# Editing a nanobody against a DUF2769 domain-containing protein

The target is a DUF2769 domain-containing protein from Methanomicrobiales.

Target sequence: MDVFEETIQSLSGKSSVDKAAAIAEMHEKCPCPGCPTYNRCASEAKEKLFCINGRSFMCISDQKTCACPTCGLGQSVGLKNTSFCTRGSEMGQRYEHTIWGTSLLK

Starting nanobody, numbered sequentially along the chain: QVQLQESGGGLVQPGGSLRLSCAASGFTSSFTADSWVRQAPGEGREWVSSILWEGGNTYYADSVKGRFTIARDNVKNTLYLLMDSLKSDDTAVYYCARFRFLEKEISWGQGTQVTVSS

Backbone model:
Amino acid sequence: MDVFEETIQSLSGKSSVDKAAAIAEMHEKCPCPGCPTYNRCASEAKEKLFCINGRSFMCISDQKTCACPTCGLGQSVGLKNTSFCTRGSEMGQRYEHTIWGTSLLK
Amino acid sequence: QVQLQESGGGLVQPGGSLRLSCAASGFTSSFTADSWVRQAPGEGREWVSSILWEGGNTYYADSVKGRFTIARDNVKNTLYLLMDSLKSDDTAVYYCARFRFLEKEISWGQGTQVTVSS
């Protein structure tokens, strides 16, 4: 079990209130607004923390220079993927790999 | 373990609509990803759509984007695929699948036949 999986296991064991508080703390610390790919639409919608919450709903469709590899919050929770705002959350990208690597393409 | 059963398939004319259901039973932990996958005769399996864990993000293959809608009712523990503007290329057996992230396990249903006949 890697660092990200441990993070998810910890969240899974929390009450709804405690889980929301933990996610809100990460959301507050999230540096996505400083990323070249981030835009005013996302800012007005208060969209960030895409690594946990998933891809942008309607605001970010085109990736520019991706800052995720240098994100301190992302490193601390053990992210292995990038480009979350356009491609989906860390869990979503791991799921896609598992589906295509184990059952869907054989 | 999780057991999955699809229903709602059938014969429909091009341009028609269908709603597939996938009833899940058994113990389920948090952080599941649910998918529809289809397989036409003589072909490999093709991923169609997924709805992911917290937040319920939805994803679609380009071939169905704009025509199909995935939905999940967590109270009924049921996954849906709403198919509109059906084409003959959509003819296939449709399977649902549930991935449990922490257990690293995927469960499959038995499939339901969808036939779009011109």

All structures and effects on binding described here are computed predictions, not measurements.

## D34F and F101W

Binder D34 in CDR1 has no lasting contact with the target, while F101 in CDR3 nestles among target F4, E5, I8, M91 and R94. What happens when they become phenylalanine and tryptophan, respectively?

The mutant underperforms the starting design in silico, so that design remains the reference, the best so far. No reliable bound arrangement emerges. Tryptophan may be too large for the site, or F34 may disturb CDR1, but the pair cannot tell us which.

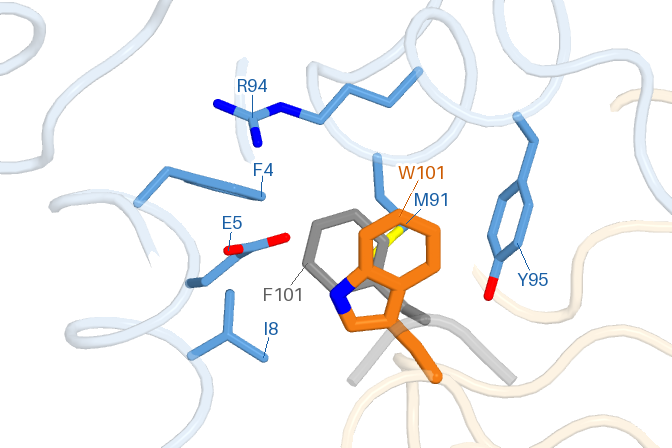
F101W beside target F4, E5, I8, M91, R94 and Y95, with the old side chain gray, the new one orange and target residues blue. Only one of the repeated predictions is pictured each time, with dashes for its possible hydrogen bonds; the discussion ignores those that don't recur across predictions.

## I106G

In CDR3, binder I106 rests against target I99. How does the design fare with glycine there?

The edit is predicted to weaken binding and is set aside. The mutant's placement is uncertain, but glycine removes a hydrophobic side chain and frees the backbone, and either could unsettle CDR3.

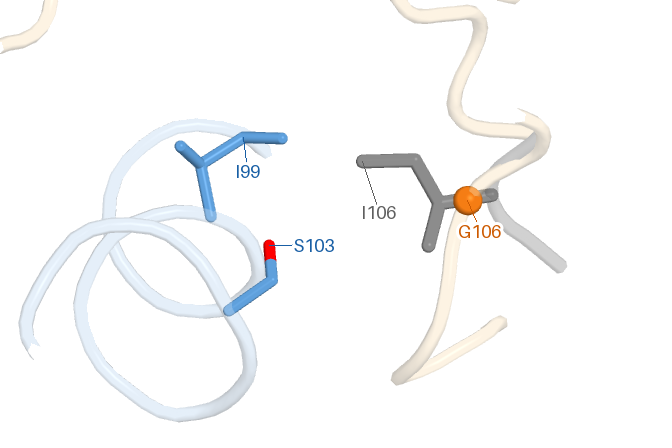
I106G overlaid on the reference pose, near target I99 and S103.

## A33Y

The methyl group of binder A33 in CDR1 touches target Y95. What does a much larger tyrosine do?

Predicted binding is essentially unchanged, and the reference keeps alanine. Y33 lies against target M91, G92 and Y95 and hydrogen-bonds to the backbone of the first two. There is evidently room for the ring, though the cost of stripping water from these polar groups may offset the new bonds.

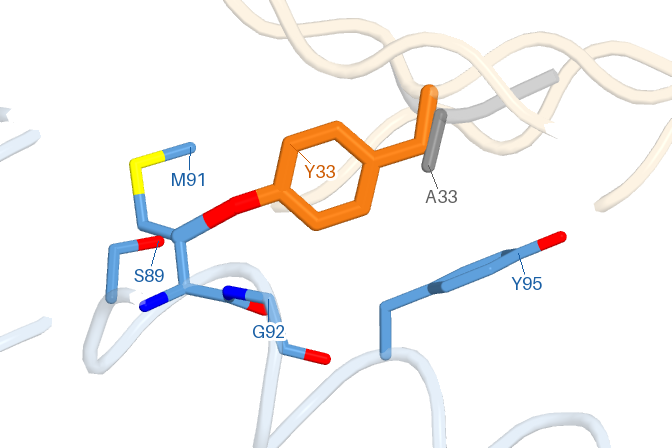
A33Y with target S89, M91, G92 and Y95.

## S29F

Binder S29 in CDR1 makes no consistent contact with the target. Does it matter if phenylalanine takes its place?

It does: this mutant underperforms in silico and is dropped. It has no dependable pose, so contacts cannot explain the loss. One possibility is that the ring reshapes the loop carrying binder F31, which does touch the target.

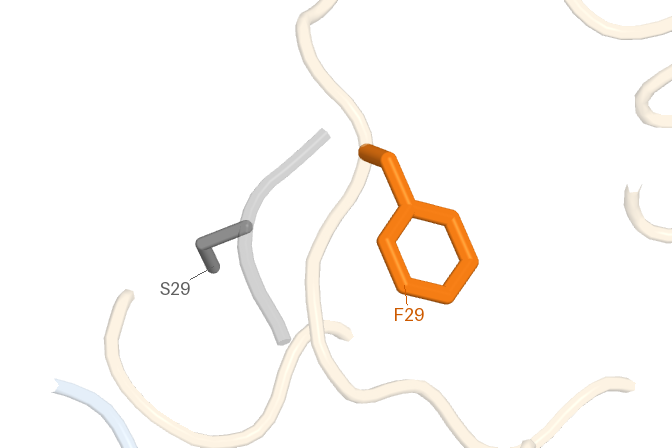
S29F overlaid on the reference pose, with no target residue close enough to draw.

## S30F and L52N

Binder S30 in CDR1 grazes target S12, and L52 in CDR2 sits against target G92 and Y95. What follows from making the first aromatic and the second polar?

Together the edits are predicted to weaken binding, and neither is kept. The modelled complex is too uncertain to read. Losing leucine's hydrophobic contact is a plausible cause, but so is extra bulk in CDR1.

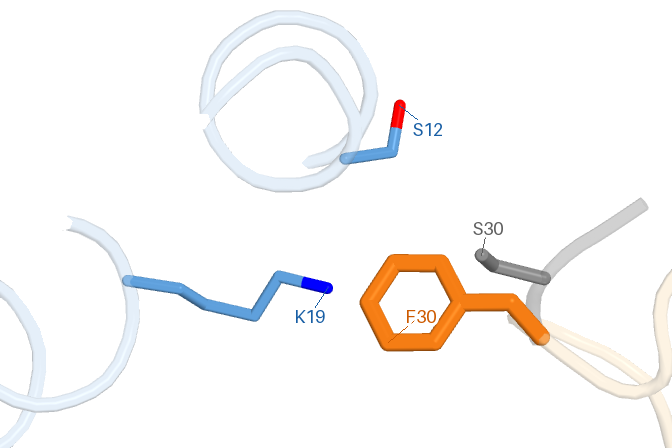
S30F near target S12 and K19.

## N57D

In CDR2, binder N57 only brushes target N53, G54 and R55. How does a negative charge fare beside that arginine?

The mutant performs about as well as the reference in silico, so N57 stays. D57 meets target G54 and hydrogen-bonds to the backbone of R55 and S89, but forms no salt bridge. Elsewhere, target L104 trades binder W47 for I106, and binder F101 loses target I8. The gains and losses may cancel.

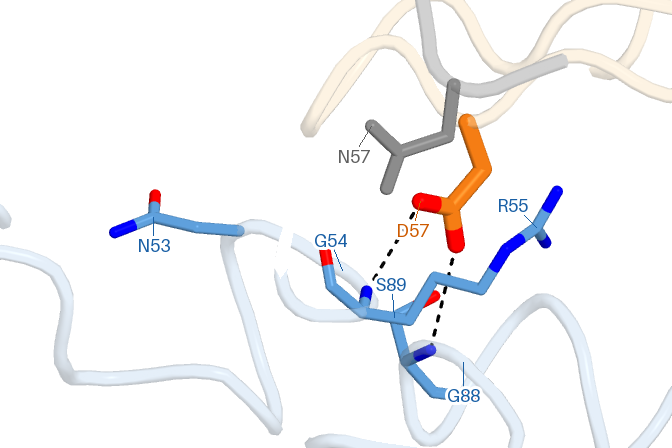
N57D with target N53, G54, R55, G88 and S89.

## S50Y

Binder S50 in CDR2 scarcely reaches target Y95. What changes with tyrosine in its place?

S50Y is predicted to strengthen binding, and this mutant becomes the reference. Y50 presses against target Y95, E96 and L104 and forms a hydrogen bond with E96. The ring probably fills space that serine leaves empty, while carrying a hydroxyl far enough to find a partner.

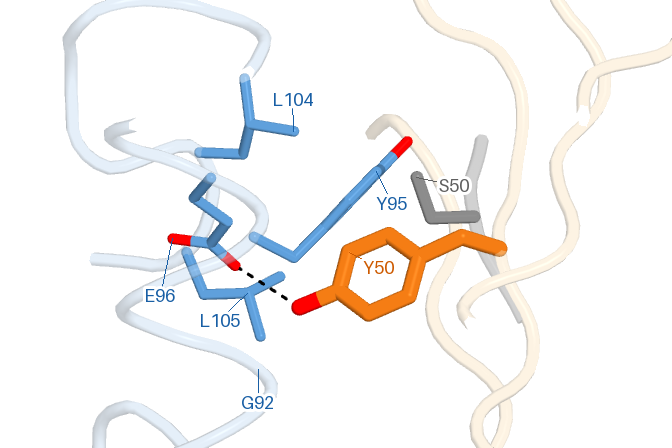
S50Y among target G92, Y95, E96, L104 and L105.

## F101S

The ring of binder F101 in CDR3 contacts target F4, E5, I8, M91 and R94. What if a small, polar serine replaces it?

Binding is predicted to weaken sharply, so F101 stays. Serine retains only a glancing contact with target M91, and a new contact between binder L102 and target E5 does not compensate. The phenyl ring appears to be an anchor, covering nonpolar surface where two helical stretches of the target meet.

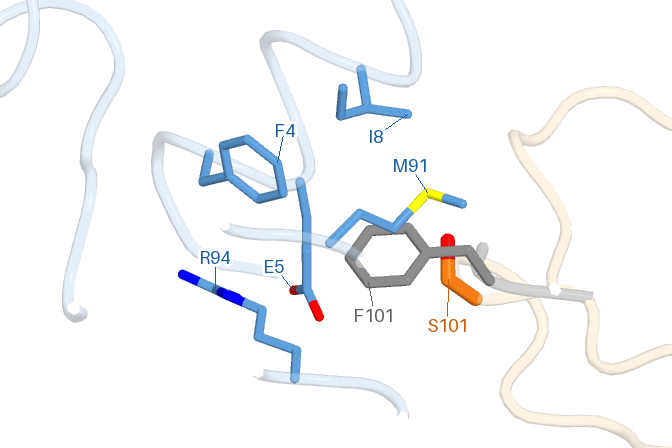
F101S with target F4, E5, I8, M91 and R94.

## F99M

Another CDR3 ring, binder F99, lies along target Y95, T98 and I99. How does methionine, also hydrophobic, compare?

It underperforms in silico and is not carried forward. M99 still reaches target Y95 and T98 but misses I99, and binder Y50 loses target L104. A broad, rigid ring likely covers this helix face better than a slender, flexible chain.

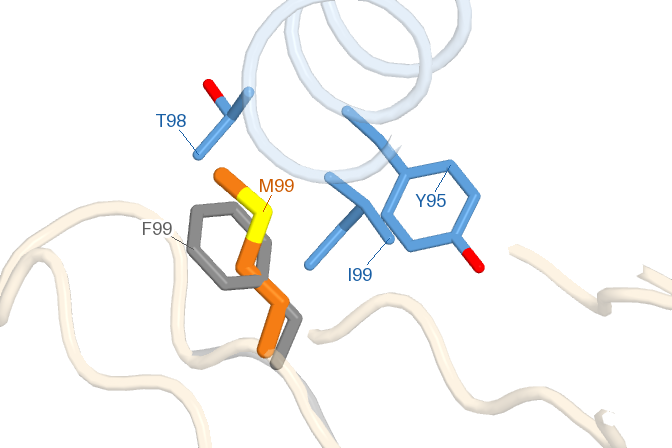
F99M against target Y95, T98 and I99.

## S30G

In the current reference, binder S30 in CDR1 hydrogen-bonds to target K19. What is the effect of trimming it to glycine?

Predicted binding hardly moves, and serine stays. G30 has no persistent target contact, while binder L102 picks up target E5. The hydrogen bond seems to be worth little, perhaps because water serves the lysine equally well.

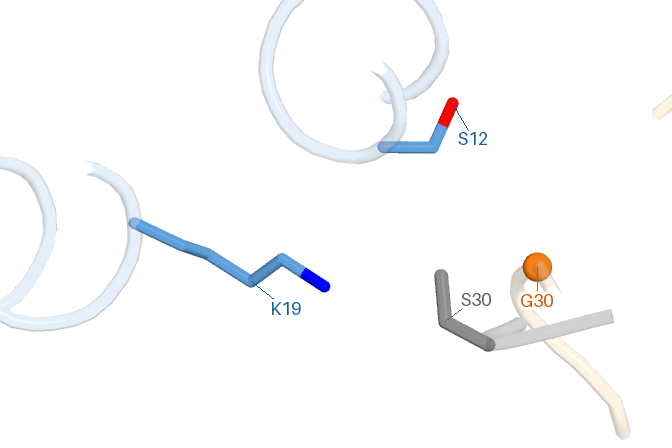
S30G near target S12 and K19.

## K104R

Binder K104 in CDR3 forms a salt bridge with target E5. Does arginine behave differently?

The two come out about level in silico, and the reference keeps lysine. R104 makes the same salt bridge, which suggests that either positive group can serve this glutamate.

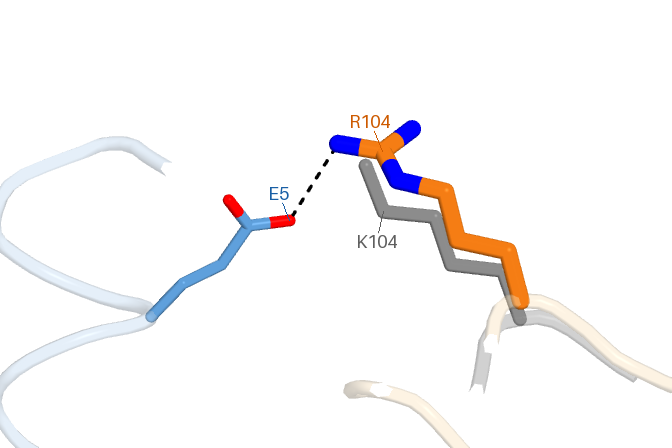
K104R opposite target E5.

## A33V

Back in CDR1, binder A33 still touches target Y95. What happens with valine, two methyl groups larger?

This mutant outperforms the reference in silico and replaces it, carrying both S50Y and A33V. The contacts do not explain the gain: V33 touches the same target Y95, while binder S35 loses its hydrogen bond to that residue and binder Y50 loses target L104. Since tyrosine brings no benefit at position 33, a compact, branched shape may matter more than size alone.

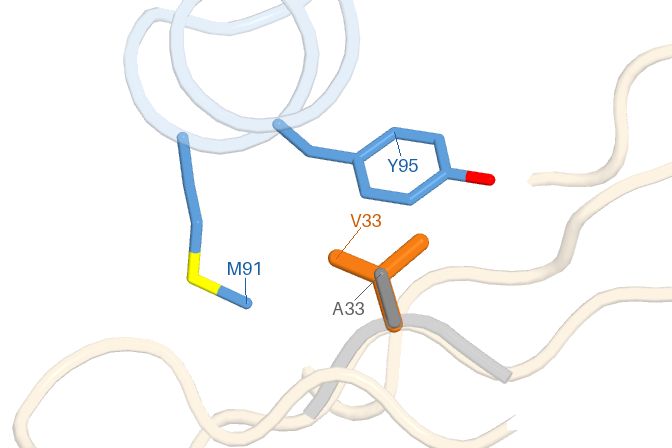
A33V beside target M91 and Y95.

## T32Y and Y59N

Binder T32 in CDR1 skims target M91. Binder Y59 in CDR2 leans on target R55 and L105 and hydrogen-bonds to the R55 backbone. What comes of putting tyrosine at 32 and asparagine at 59?

The pair is predicted to strengthen binding, and both edits join the reference. Y32 still only skims M91, while N59 hydrogen-bonds to R55 and keeps L105. Binder V33, Y50 and N57 gain contacts with target M91, G92 and G54, respectively. Both loops may be settling closer, though neither edit can be credited alone.

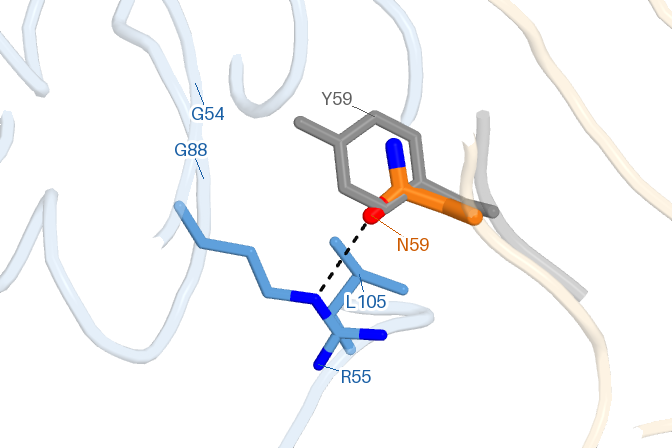
Y59N with target G54, R55, G88 and L105.

## V33A

Binder V33 now touches both target M91 and Y95. With Y32 and N59 in place, what does a return to alanine do?

The mutant underperforms by a wide margin in silico, so valine stays. A33 keeps Y95 but no longer reaches M91. Binder S30 and F31 both lose target K19, and binder N57 loses target G54. Such scattered losses suggest that valine helps position the surrounding loops as well as making its own contacts.

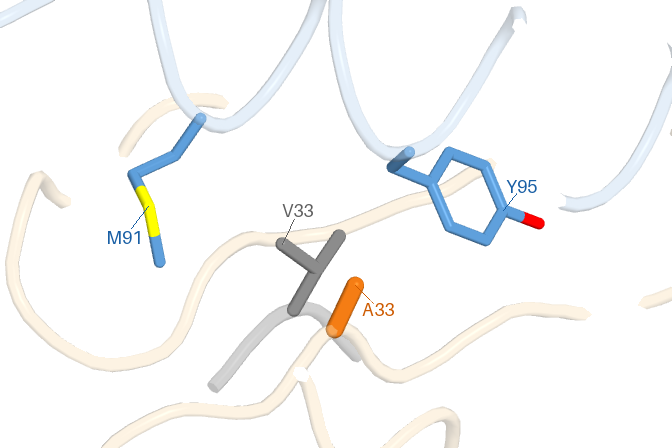
V33A beside target M91 and Y95.

## V33A and N59Y

Binder V33 sits against target M91 and Y95, while binder N59 hydrogen-bonds to target R55 and touches L105. What if both revert to their starting residues?

Much weaker binding is predicted, and the reference stands. A33 touches only Y95, and Y59 lies against R55 and L105 without a hydrogen bond. Binder L52 gains target G92, but binder F31 and N57 lose target K19 and G54, respectively. Because V33A alone also causes a large drop, the separate worth of N59 remains unclear.

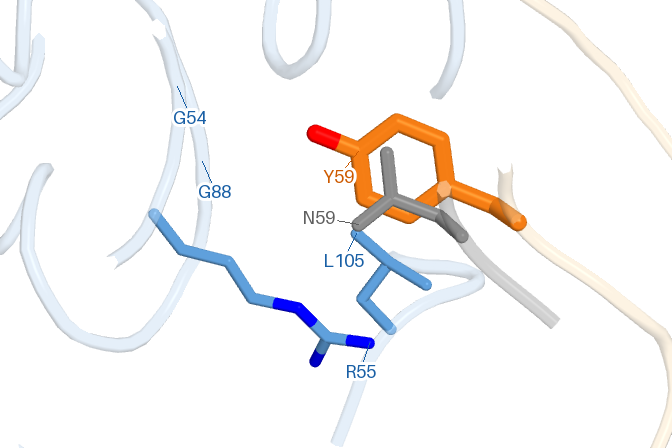
N59Y with target G54, R55, G88 and L105.

## K104R alongside Y32, V33 and N59

Binder K104 still pairs with target E5. Now that CDR1 and CDR2 have changed, how does arginine compare?

Again there is no appreciable difference in silico, and lysine is retained. R104 preserves the salt bridge, consistent with a site that is indifferent to which of the two supplies the charge.

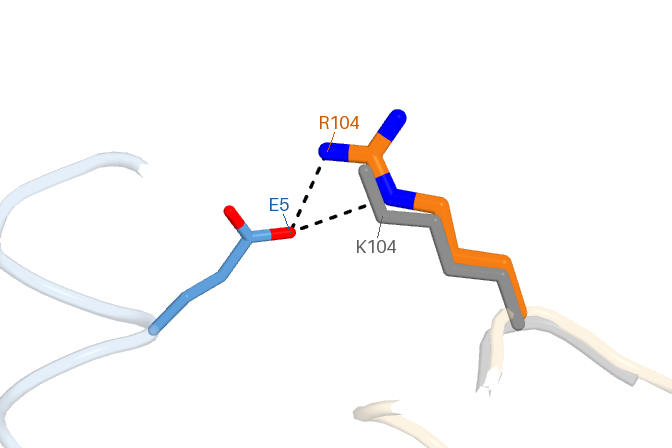
K104R next to target E5.

## The resulting design: T32Y, A33V, S50Y and Y59N

The best design overall carries these four edits. It far outperforms the starting nanobody in silico, and its interface is predicted with confidence.

Final sequence: QVQLQESGGGLVQPGGSLRLSCAASGFTSSFYVDSWVRQAPGEGREWVSYILWEGGNTNYADSVKGRFTIARDNVKNTLYLLMDSLKSDDTAVYYCARFRFLEKEISWGQGTQVTVSS

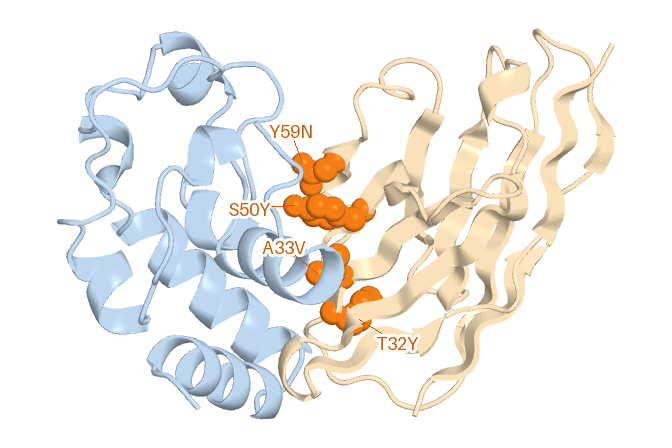
The whole final complex, with the target pale blue, the binder pale orange and the side chains changed by T32Y, A33V, S50Y and Y59N as orange spheres.

## What this target wants from a binder

The predictions favor well-fitted hydrophobic and aromatic side chains along the target helix from M91 to W100. On the binder, that means phenylalanine at 101 to bridge target F4, I8 and M91, phenylalanine at 99 to cover Y95 and I99, and tyrosine at 50 to meet Y95 and hydrogen-bond to E96. Binder position 33 does best with a compact valine against target M91 and Y95. Binder F31, W47 and L102 add further hydrophobic contacts, though no mutant tests them.

Around this core, the predictions favor binder Y32 and N59 as a pair, with N59 bonding to target R55. Other polar positions are more forgiving: lysine or arginine at 104, asparagine or aspartate at 57, and serine or glycine at 30 perform alike.

The edits to avoid, by these predictions, are serine at 101, methionine at 99, glycine at 106 and a return to alanine at 33. New phenylalanines in CDR1 also deserve caution, although only S29F is tested alone. Extra contacts do not by themselves bring stronger predicted binding, so the fit of a side chain appears to matter more than how many target residues it reaches.